Engineer: The target is a peptidase S26 domain-containing protein from Robiginitomaculaceae, possibly just one domain of it.

Its sequence is: MFEIVKVRGMSMHPTLAPGDYLILTKARSQMKNLRAGFVVVVDHPKFGIIVKRIKSRGANHIRLIGDGTTSTDSDRLGDIPLSWIKGRVRLIITPKGIRRL

The starting nanobody is: EVQLVESGGGLVQAGDSLRLSCTASGRTSSIKYMAWFRQAPGKEREFVSVIRTDTGSTDYADSVRGRFSISADSAKNTVYLQMNSLKPEDTAVYYCAVDLGPVVDFTYGPESFDHWGQGTQVTVSS

Backbone model:
């Protein structure tokens, strides 16, 4: 099952831009294979529904970073339980076309 | 295809309270965030308050925190802004805005909102 979401923020600039649409997968194999470099959508109880790149992965959690210029996202977000991950971004729909991640 | 109607503005004295309403109609099932913005003459439109419709989570601009309260009646697609302890600095046109979901990386800037009401004037005299 795929989900489509719209990007509003700049945290993934220049990889994502406001107005882009993302296609997410929640397939079980994708969730088991999550690793650094993958882009994910997380429903964070404090910071809301966010899109970030995986900085690192532990056994039961991930650490996140935006592609923008700040490392403070990782510290402020903390360890992210795998259960908060809504899906992995596979496609980006932009006015210029579709890109694969 | 979403229409927003604000009401409840008016002229009040400093220290008074006022309650604004905004009702959404049309294709409202996708509304994820409902917000209030305001614009004083000669200034840019500024964020006041927001509510996330599926969780009820709220946030406020620092200038109104503790004085204003946002709430929603999801059955009526209506958002309210209770404004207490009003100051002359609160004088502005108040706008209701909505963002249609599903979205990620939501921000409180006006660029995040797809649909806007026509505004209601609030004037606070000293």
């Amino acid at each position: 099952m795929f989900e489509i979401v719209k990007v509003r923020g700049m945290s993934m600039h220049p990889t994502l831009a406001p107005g882009d649409y993302l296609i997410l997968t929640k397939a079980r194999s994708q969730m088991k294979n999550l690793r650094a470099g993958f882009v994910v959508v997380v429903d964070h109880p404090k910071f809301g529904i966010i899109v970030k790149r995986i900085k690192s992965r532990g056994a039961n959690h991930i650490r996140l970073i935006g592609d923008g210029t700040t490392s403070t996202d990782s510290d402020r977000l903390g360890d992210i339980p795998l259960s908060w991950i809504k899906g992995r971004v596979r496609l980006i729909i932009t006015p210029k076309g579709i890109r694969r991640l | 295809e979403v229409q927003l109607v604000e009401s409840g503005g008016g002229l009040v004295q400093a220290g008074d309270s006022l309650r604004l309403s905004c009702t959404a109609s049309g294709r409202t099932s996708s509304i994820k965030y409902m917000a209030w913005f305001r614009q004083a003459p000669g200034k840019e439109r500024e964020f006041v308050s927001v509510i996330r419709t599926d969780t009820g989570s709220t946030d406020y601009a620092d200038s109104v925190r503790g004085r204003f309260s946002i709430s929603a009646d999801s059955a009526k697609n209506t958002v309210y802004l209770q404004m207490n302890s009003l100051k002359p600095e609160d004088t502005a046109v108040y706008y209701c805005a909505v963002d249609l979901g599903p979205v990620v990386d939501f921000t409180y800037g006006p660029e995040s909102f797809d649909h806007w009401g026509q505004g209601t004037q609030v004037t606070v005299s000293s």

Numbering is sequential along each chain, not by an antibody scheme. Where is the site?

Analyst: It spans the target's strand residues E3 to V7, D43, I49 to V51 and K86, plus loop residues R8, G9 and S11. All structures and outcomes here are computed predictions, not measurements. Each trial is compared with the baseline, the best design so far. Initially that is the starting nanobody, which has no reliable placement on the target.

Engineer: Are D99T, V103N and V104G, in the CDR3 loop, predicted to make the binder less effective?

Analyst: Yes, less effective in the prediction. They remove a charge and two hydrophobic side chains, but neither design docks convincingly, so contacts cannot explain the decline.

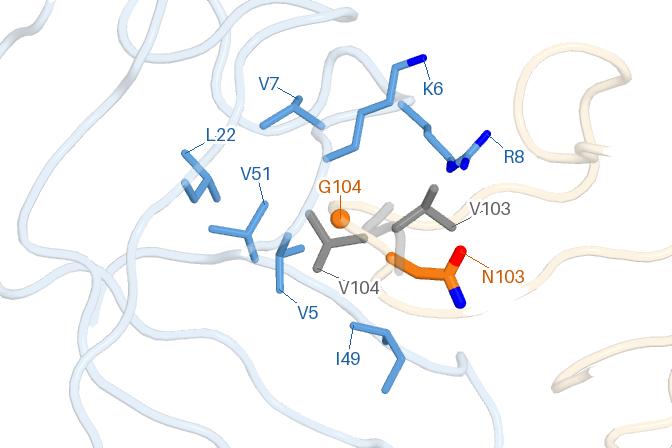
V104G and V103N near target K6, R8 and V51, with old side chains gray, new ones orange and target residues blue. Only one of the repeated predictions is pictured each time, with dashes for its possible hydrogen bonds; some don't hold up in repeat predictions, and the text doesn't count them.

Engineer: Statement: D99W, P102V and F106V in CDR3 would impair recognition. True?

Analyst: True, predicted recognition is impaired. An acid becomes a bulky aromatic, and valines replace a rigid proline and a phenyl ring. The placement stays uncertain, as does the cause.

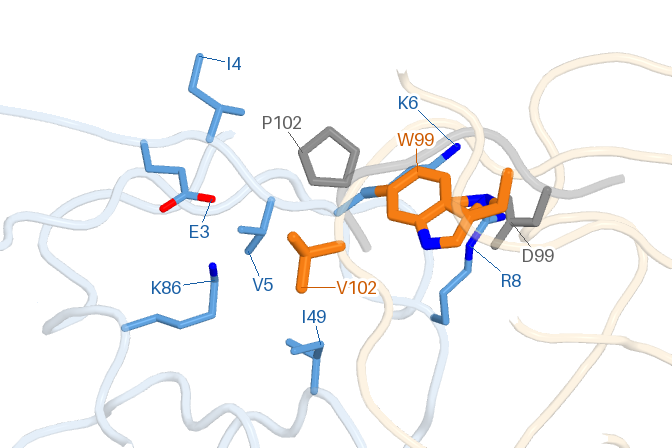
P102V and D99W near target I4, K6 and R8.

Engineer: Claim: a variant with R52T in CDR2, plus D99P and S112A in CDR3, is expected to bind about as well as the baseline. True or false?

Analyst: False; it is predicted to bind worse. Two charges and a hydroxyl disappear and proline constrains the loop, but there are no dependable contacts to compare.

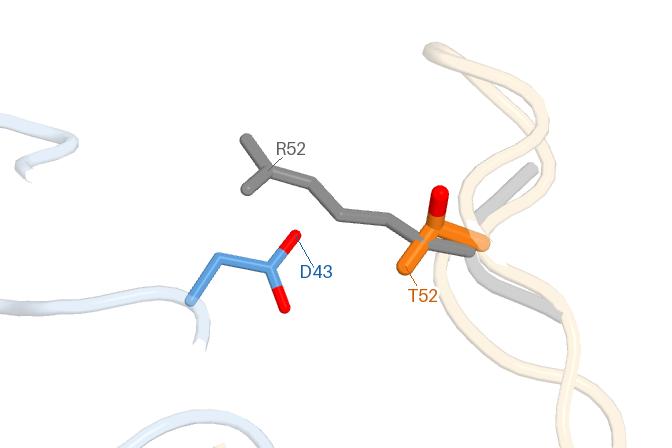
R52T near target D43, with the old binder laid onto the new pose.

Engineer: How do D105Y, E111Q and S112G in CDR3 compare with the baseline?

Analyst: The variant probably underperforms it. The loop loses two acids and gains a flexible glycine, with no trustworthy pose to show which matters.

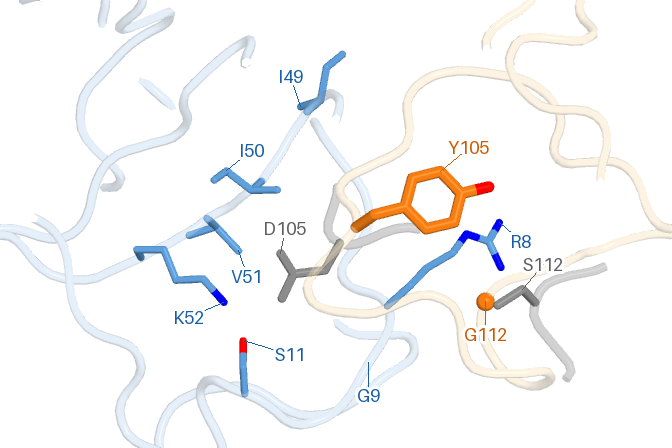
D105Y and S112G near target R8, G9 and I49.

Engineer: Do D99F and F106H in CDR3 weaken predicted binding?

Analyst: Yes, predicted binding is weaker. Position 99 becomes hydrophobic and 106 more polar, but how either meets the target is unresolved.

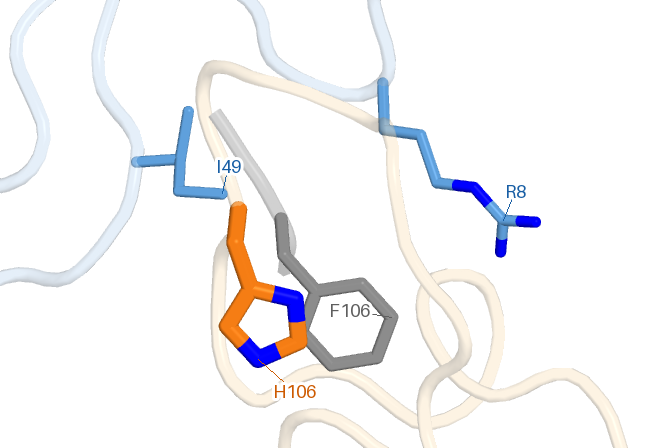
F106H near target R8 and I49.

Engineer: P102Y and Y108G in CDR3 would impair recognition. True?

Analyst: True, modelled recognition suffers. Losing proline and gaining glycine may loosen the loop, though no reliable structure supports that inference. The starting design remains the baseline.

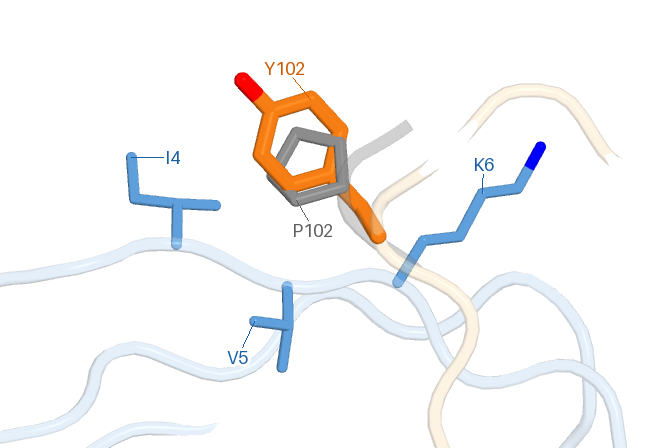
P102Y near target I4, V5 and K6.

Engineer: Claim: G101F, P102L and V104A in CDR3 leave predicted binding about equal. True or false?

Analyst: False; the variant is predicted to bind far better, and a defined pose emerges. Binder F101 rests against target I4, K6 and Y21. Binder L102 hydrogen-bonds backbone to backbone with target K6, while binder A104 does so with target K6 and R8 and touches target V51.

This resembles strand pairing. Proline lacks a backbone NH, so replacing it may permit that pairing, while phenylalanine supplies a packing surface that glycine cannot. No substitution is isolated, and all three carry forward as the new baseline.

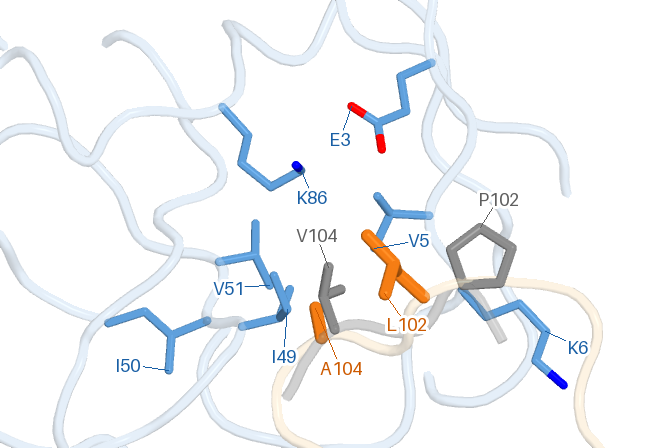
V104A and P102L near target K6, I49 and V51.

Engineer: Evaluate R52S in CDR2 with F101R in CDR3 against that baseline.

Analyst: The variant probably underperforms it by a wide margin, and the pose becomes unreliable. In the baseline, binder R52 forms a salt bridge with target D43 and lies against target I49, despite the like charge of target K86 nearby. Serine cannot make that bridge. F101R replaces an aromatic contact with a positive charge beside target K6. Either could be responsible.

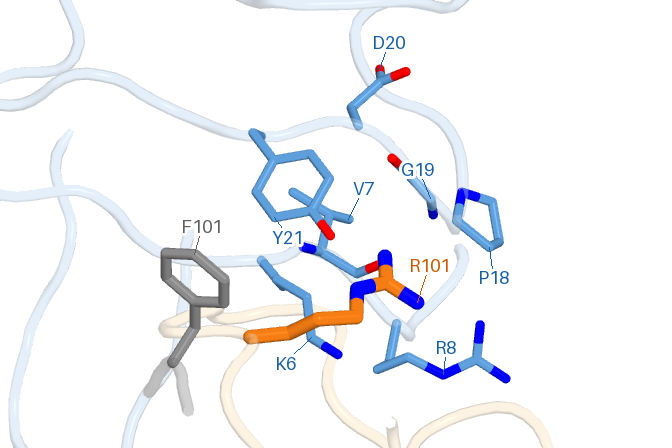
F101R near target K6, R8 and Y21, with the variant laid onto the earlier design's pose.

Engineer: Are L102I, F106G and S112A in CDR3 expected to make the binder less effective?

Analyst: Yes, far less effective in the prediction, with no clear docking. Binder F106 only grazes target R8 and I49, but S112A removes a hydroxyl that hydrogen-bonds to target R8. Isoleucine branches closer to the backbone than leucine and might disturb the pairing with target K6. These effects cannot be separated here.

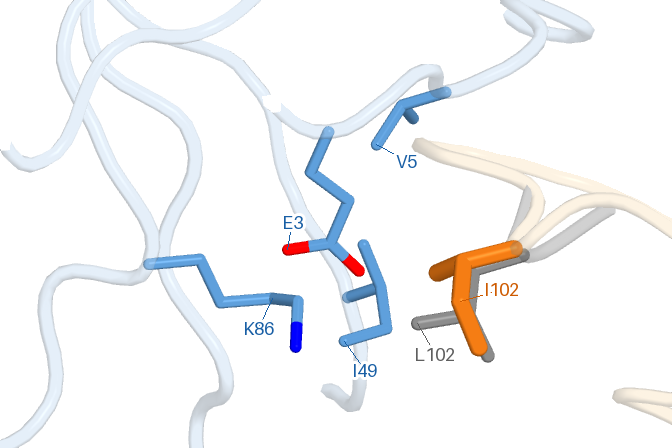
L102I near target V5, I49 and K86.

Engineer: Statement: Y33R in CDR1, with D99T and D105M in CDR3, would impair recognition. True?

Analyst: True, predicted recognition falls sharply, and the placement becomes uncertain. Binder Y33 merely brushes target I49, but binder D99 forms a salt bridge with target K6. Binder D105 bridges to target K52, hydrogen-bonds with target S11 and the I49 backbone, and touches target G9. Removing both acids while adding arginine plausibly suits this basic surface poorly.

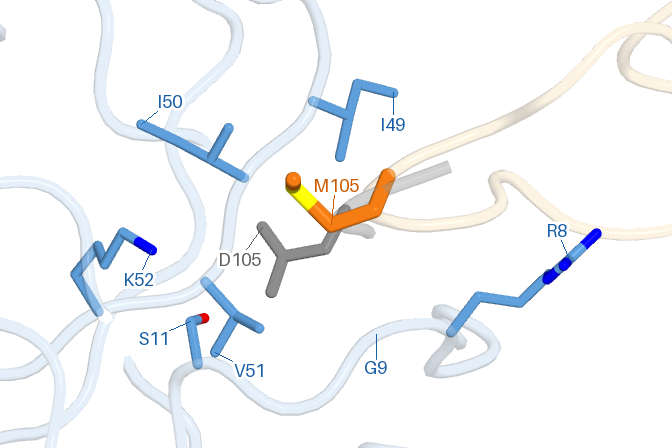
D105M near target G9, S11, I49 and K52.

Engineer: Claim: with L102Y and S112Y in CDR3, predicted binding about equals the baseline's. True or false?

Analyst: True, about equal in the prediction. Binder Y102 keeps the backbone bond to target K6 and adds packing against target I49 and K86. Binder Y112 trades serine's bonds to target K6 and R8 for packing and a backbone hydrogen bond with R8. Both positions seem to have room for a ring, but the baseline stays.

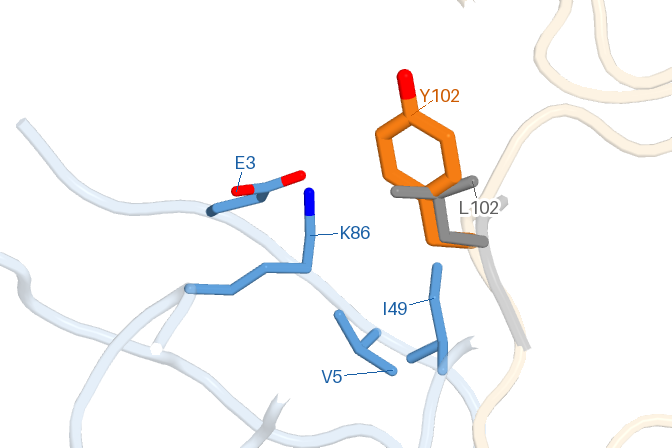
L102Y near target V5, I49 and K86.

Engineer: How does the trial with L102I and V103G in CDR3 compare?

Analyst: It probably underperforms the baseline badly, and it lacks a settled pose. Binder V103 packs against target K6 and R8; glycine removes that side chain and may loosen the paired segment. L102I again accompanies a large loss, but never appears alone, so its role is uncertain.

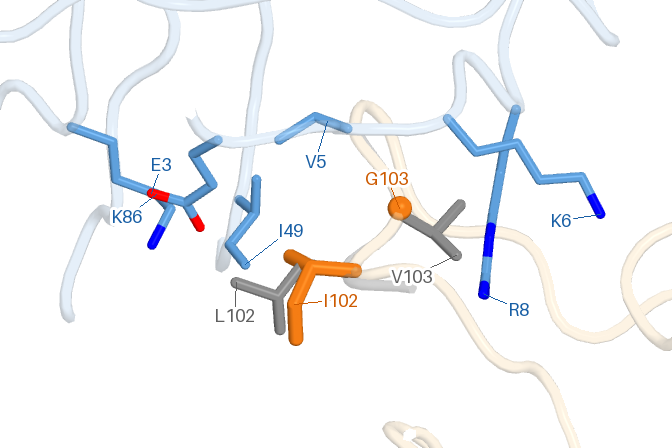
L102I and V103G near target K6, R8 and I49.

Engineer: Do F106Y and S112N in CDR3 make the binder less effective in the model?

Analyst: No; it is predicted to be about equally effective. Binder Y106 has no lasting contact, where phenylalanine has only faint ones. Binder N112 retains serine's hydrogen bonding with target K6 and R8 and adds packing against R8. That similar polar role may explain the tie, and neither substitution is kept.

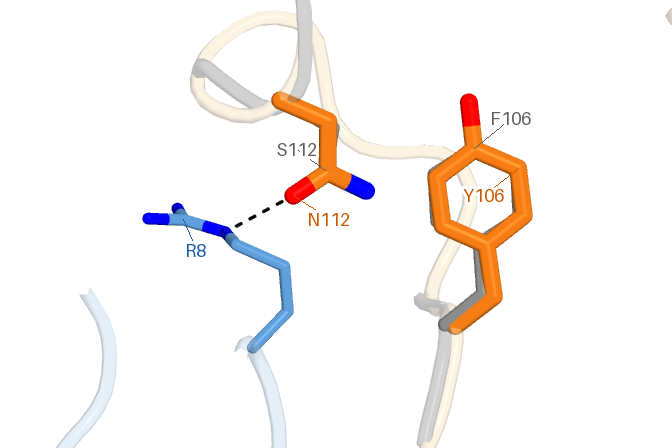
S112N and F106Y near target R8.

Engineer: D99Q and A104W in CDR3 would impair recognition. True?

Analyst: True, computed recognition is greatly impaired, with no convincing pose. Glutamine cannot keep binder D99's salt bridge to target K6. Binder A104 sits against target V51 where the backbones pair, so tryptophan may force the chains apart. Either change could account for the loss.

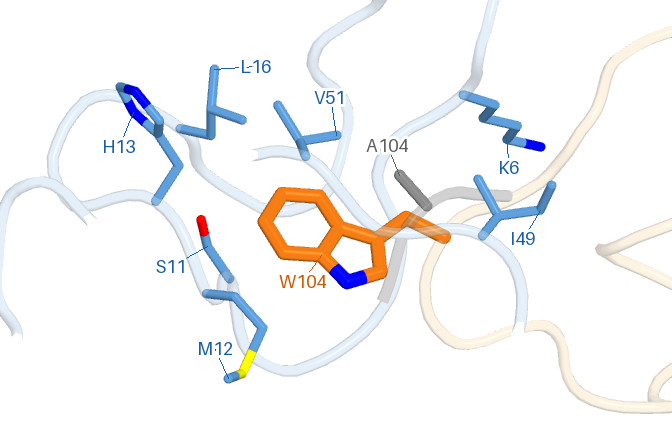
A104W near target K6, I49 and V51.

Engineer: Claim: T107N and S112D in CDR3 leave predicted binding about equal. True or false?

Analyst: False; predicted binding is far better. Binder position 107 only skims target R8, before and after. Binder D112 keeps the backbone hydrogen bond to target K6 and now packs against and forms salt bridges with target K6 and R8. Elsewhere, binder L102 gains contact with target K86 and binder A104 with target I49, while binder D114 loses its bridge to target K6.

Charge pairing at 112 is the likelier explanation, though it is not isolated. Both substitutions join the baseline.

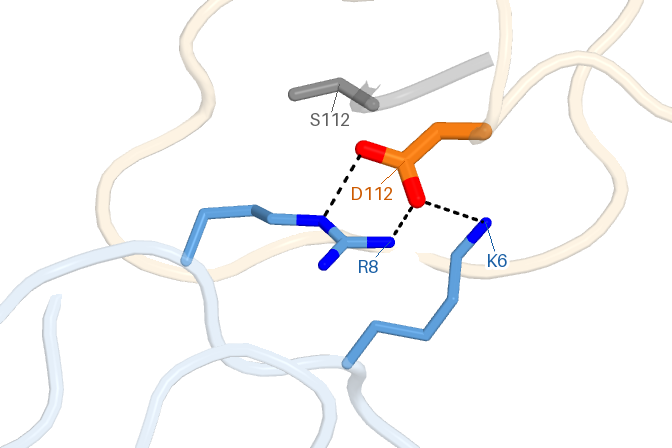
S112D near target K6 and R8.

Engineer: Evaluate R52Y in CDR2, with D105E and D112G in CDR3, against this baseline.

Analyst: The variant probably underperforms it severely, and its placement is unclear. Tyrosine cannot keep binder R52's bridge to target D43, and glycine gives up binder D112's bridges to target K6 and R8. Glutamate preserves binder D105's charge, but its extra length might disturb the fit against target G9 and the I49 backbone. Their shares of the loss are unknown.

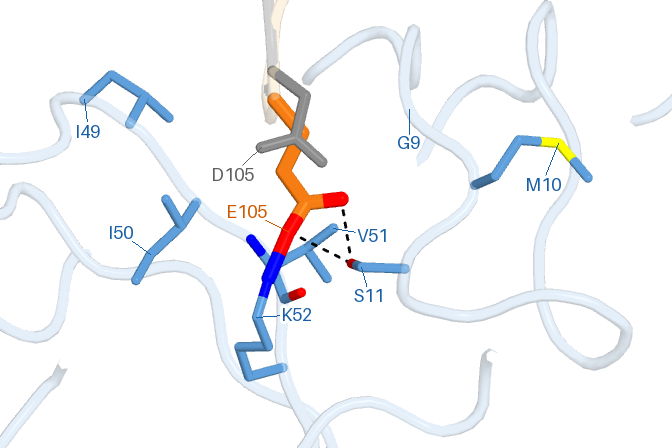
D105E near target G9, S11 and I49.

Engineer: Which design is best overall?

Analyst: The one carrying G101F, P102L, V104A, T107N and S112D. It is predicted to bind far better than the start, with moderate confidence in its interface.

Its sequence is: EVQLVESGGGLVQAGDSLRLSCTASGRTSSIKYMAWFRQAPGKEREFVSVIRTDTGSTDYADSVRGRFSISADSAKNTVYLQMNSLKPEDTAVYYCAVDLFLVADFNYGPEDFDHWGQGTQVTVSS

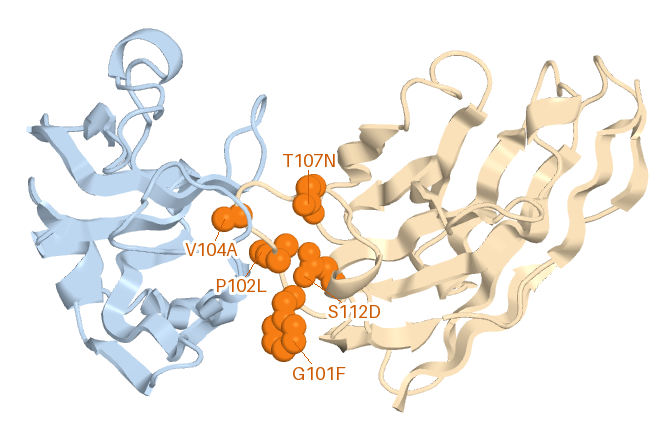
The whole final complex, with the target pale blue, the binder pale orange and side chains that differ from the start as orange spheres.

Engineer: What does this target want from a binder?

Analyst: The predictions favor a CDR3 that pairs its backbone with target K6, R8 and I49, supported by hydrophobic packing. On the binder, that means an aromatic at 101, leucine or tyrosine at 102, valine at 103 and a small alanine at 104.

Around that core, they favor complementary charges: binder D99 facing target K6, binder D112 facing target K6 and R8, and binder R52 facing target D43. Binder D105 fits beside target G9, while binder positions 106 and 107 make little contact.

Because the substitutions come in groups, the cautions are inferences. The predictions argue against removing those charges, adding positive charge near target K6, putting proline or isoleucine at binder 102, opening the paired segment with glycine, or crowding binder 104 with a large side chain.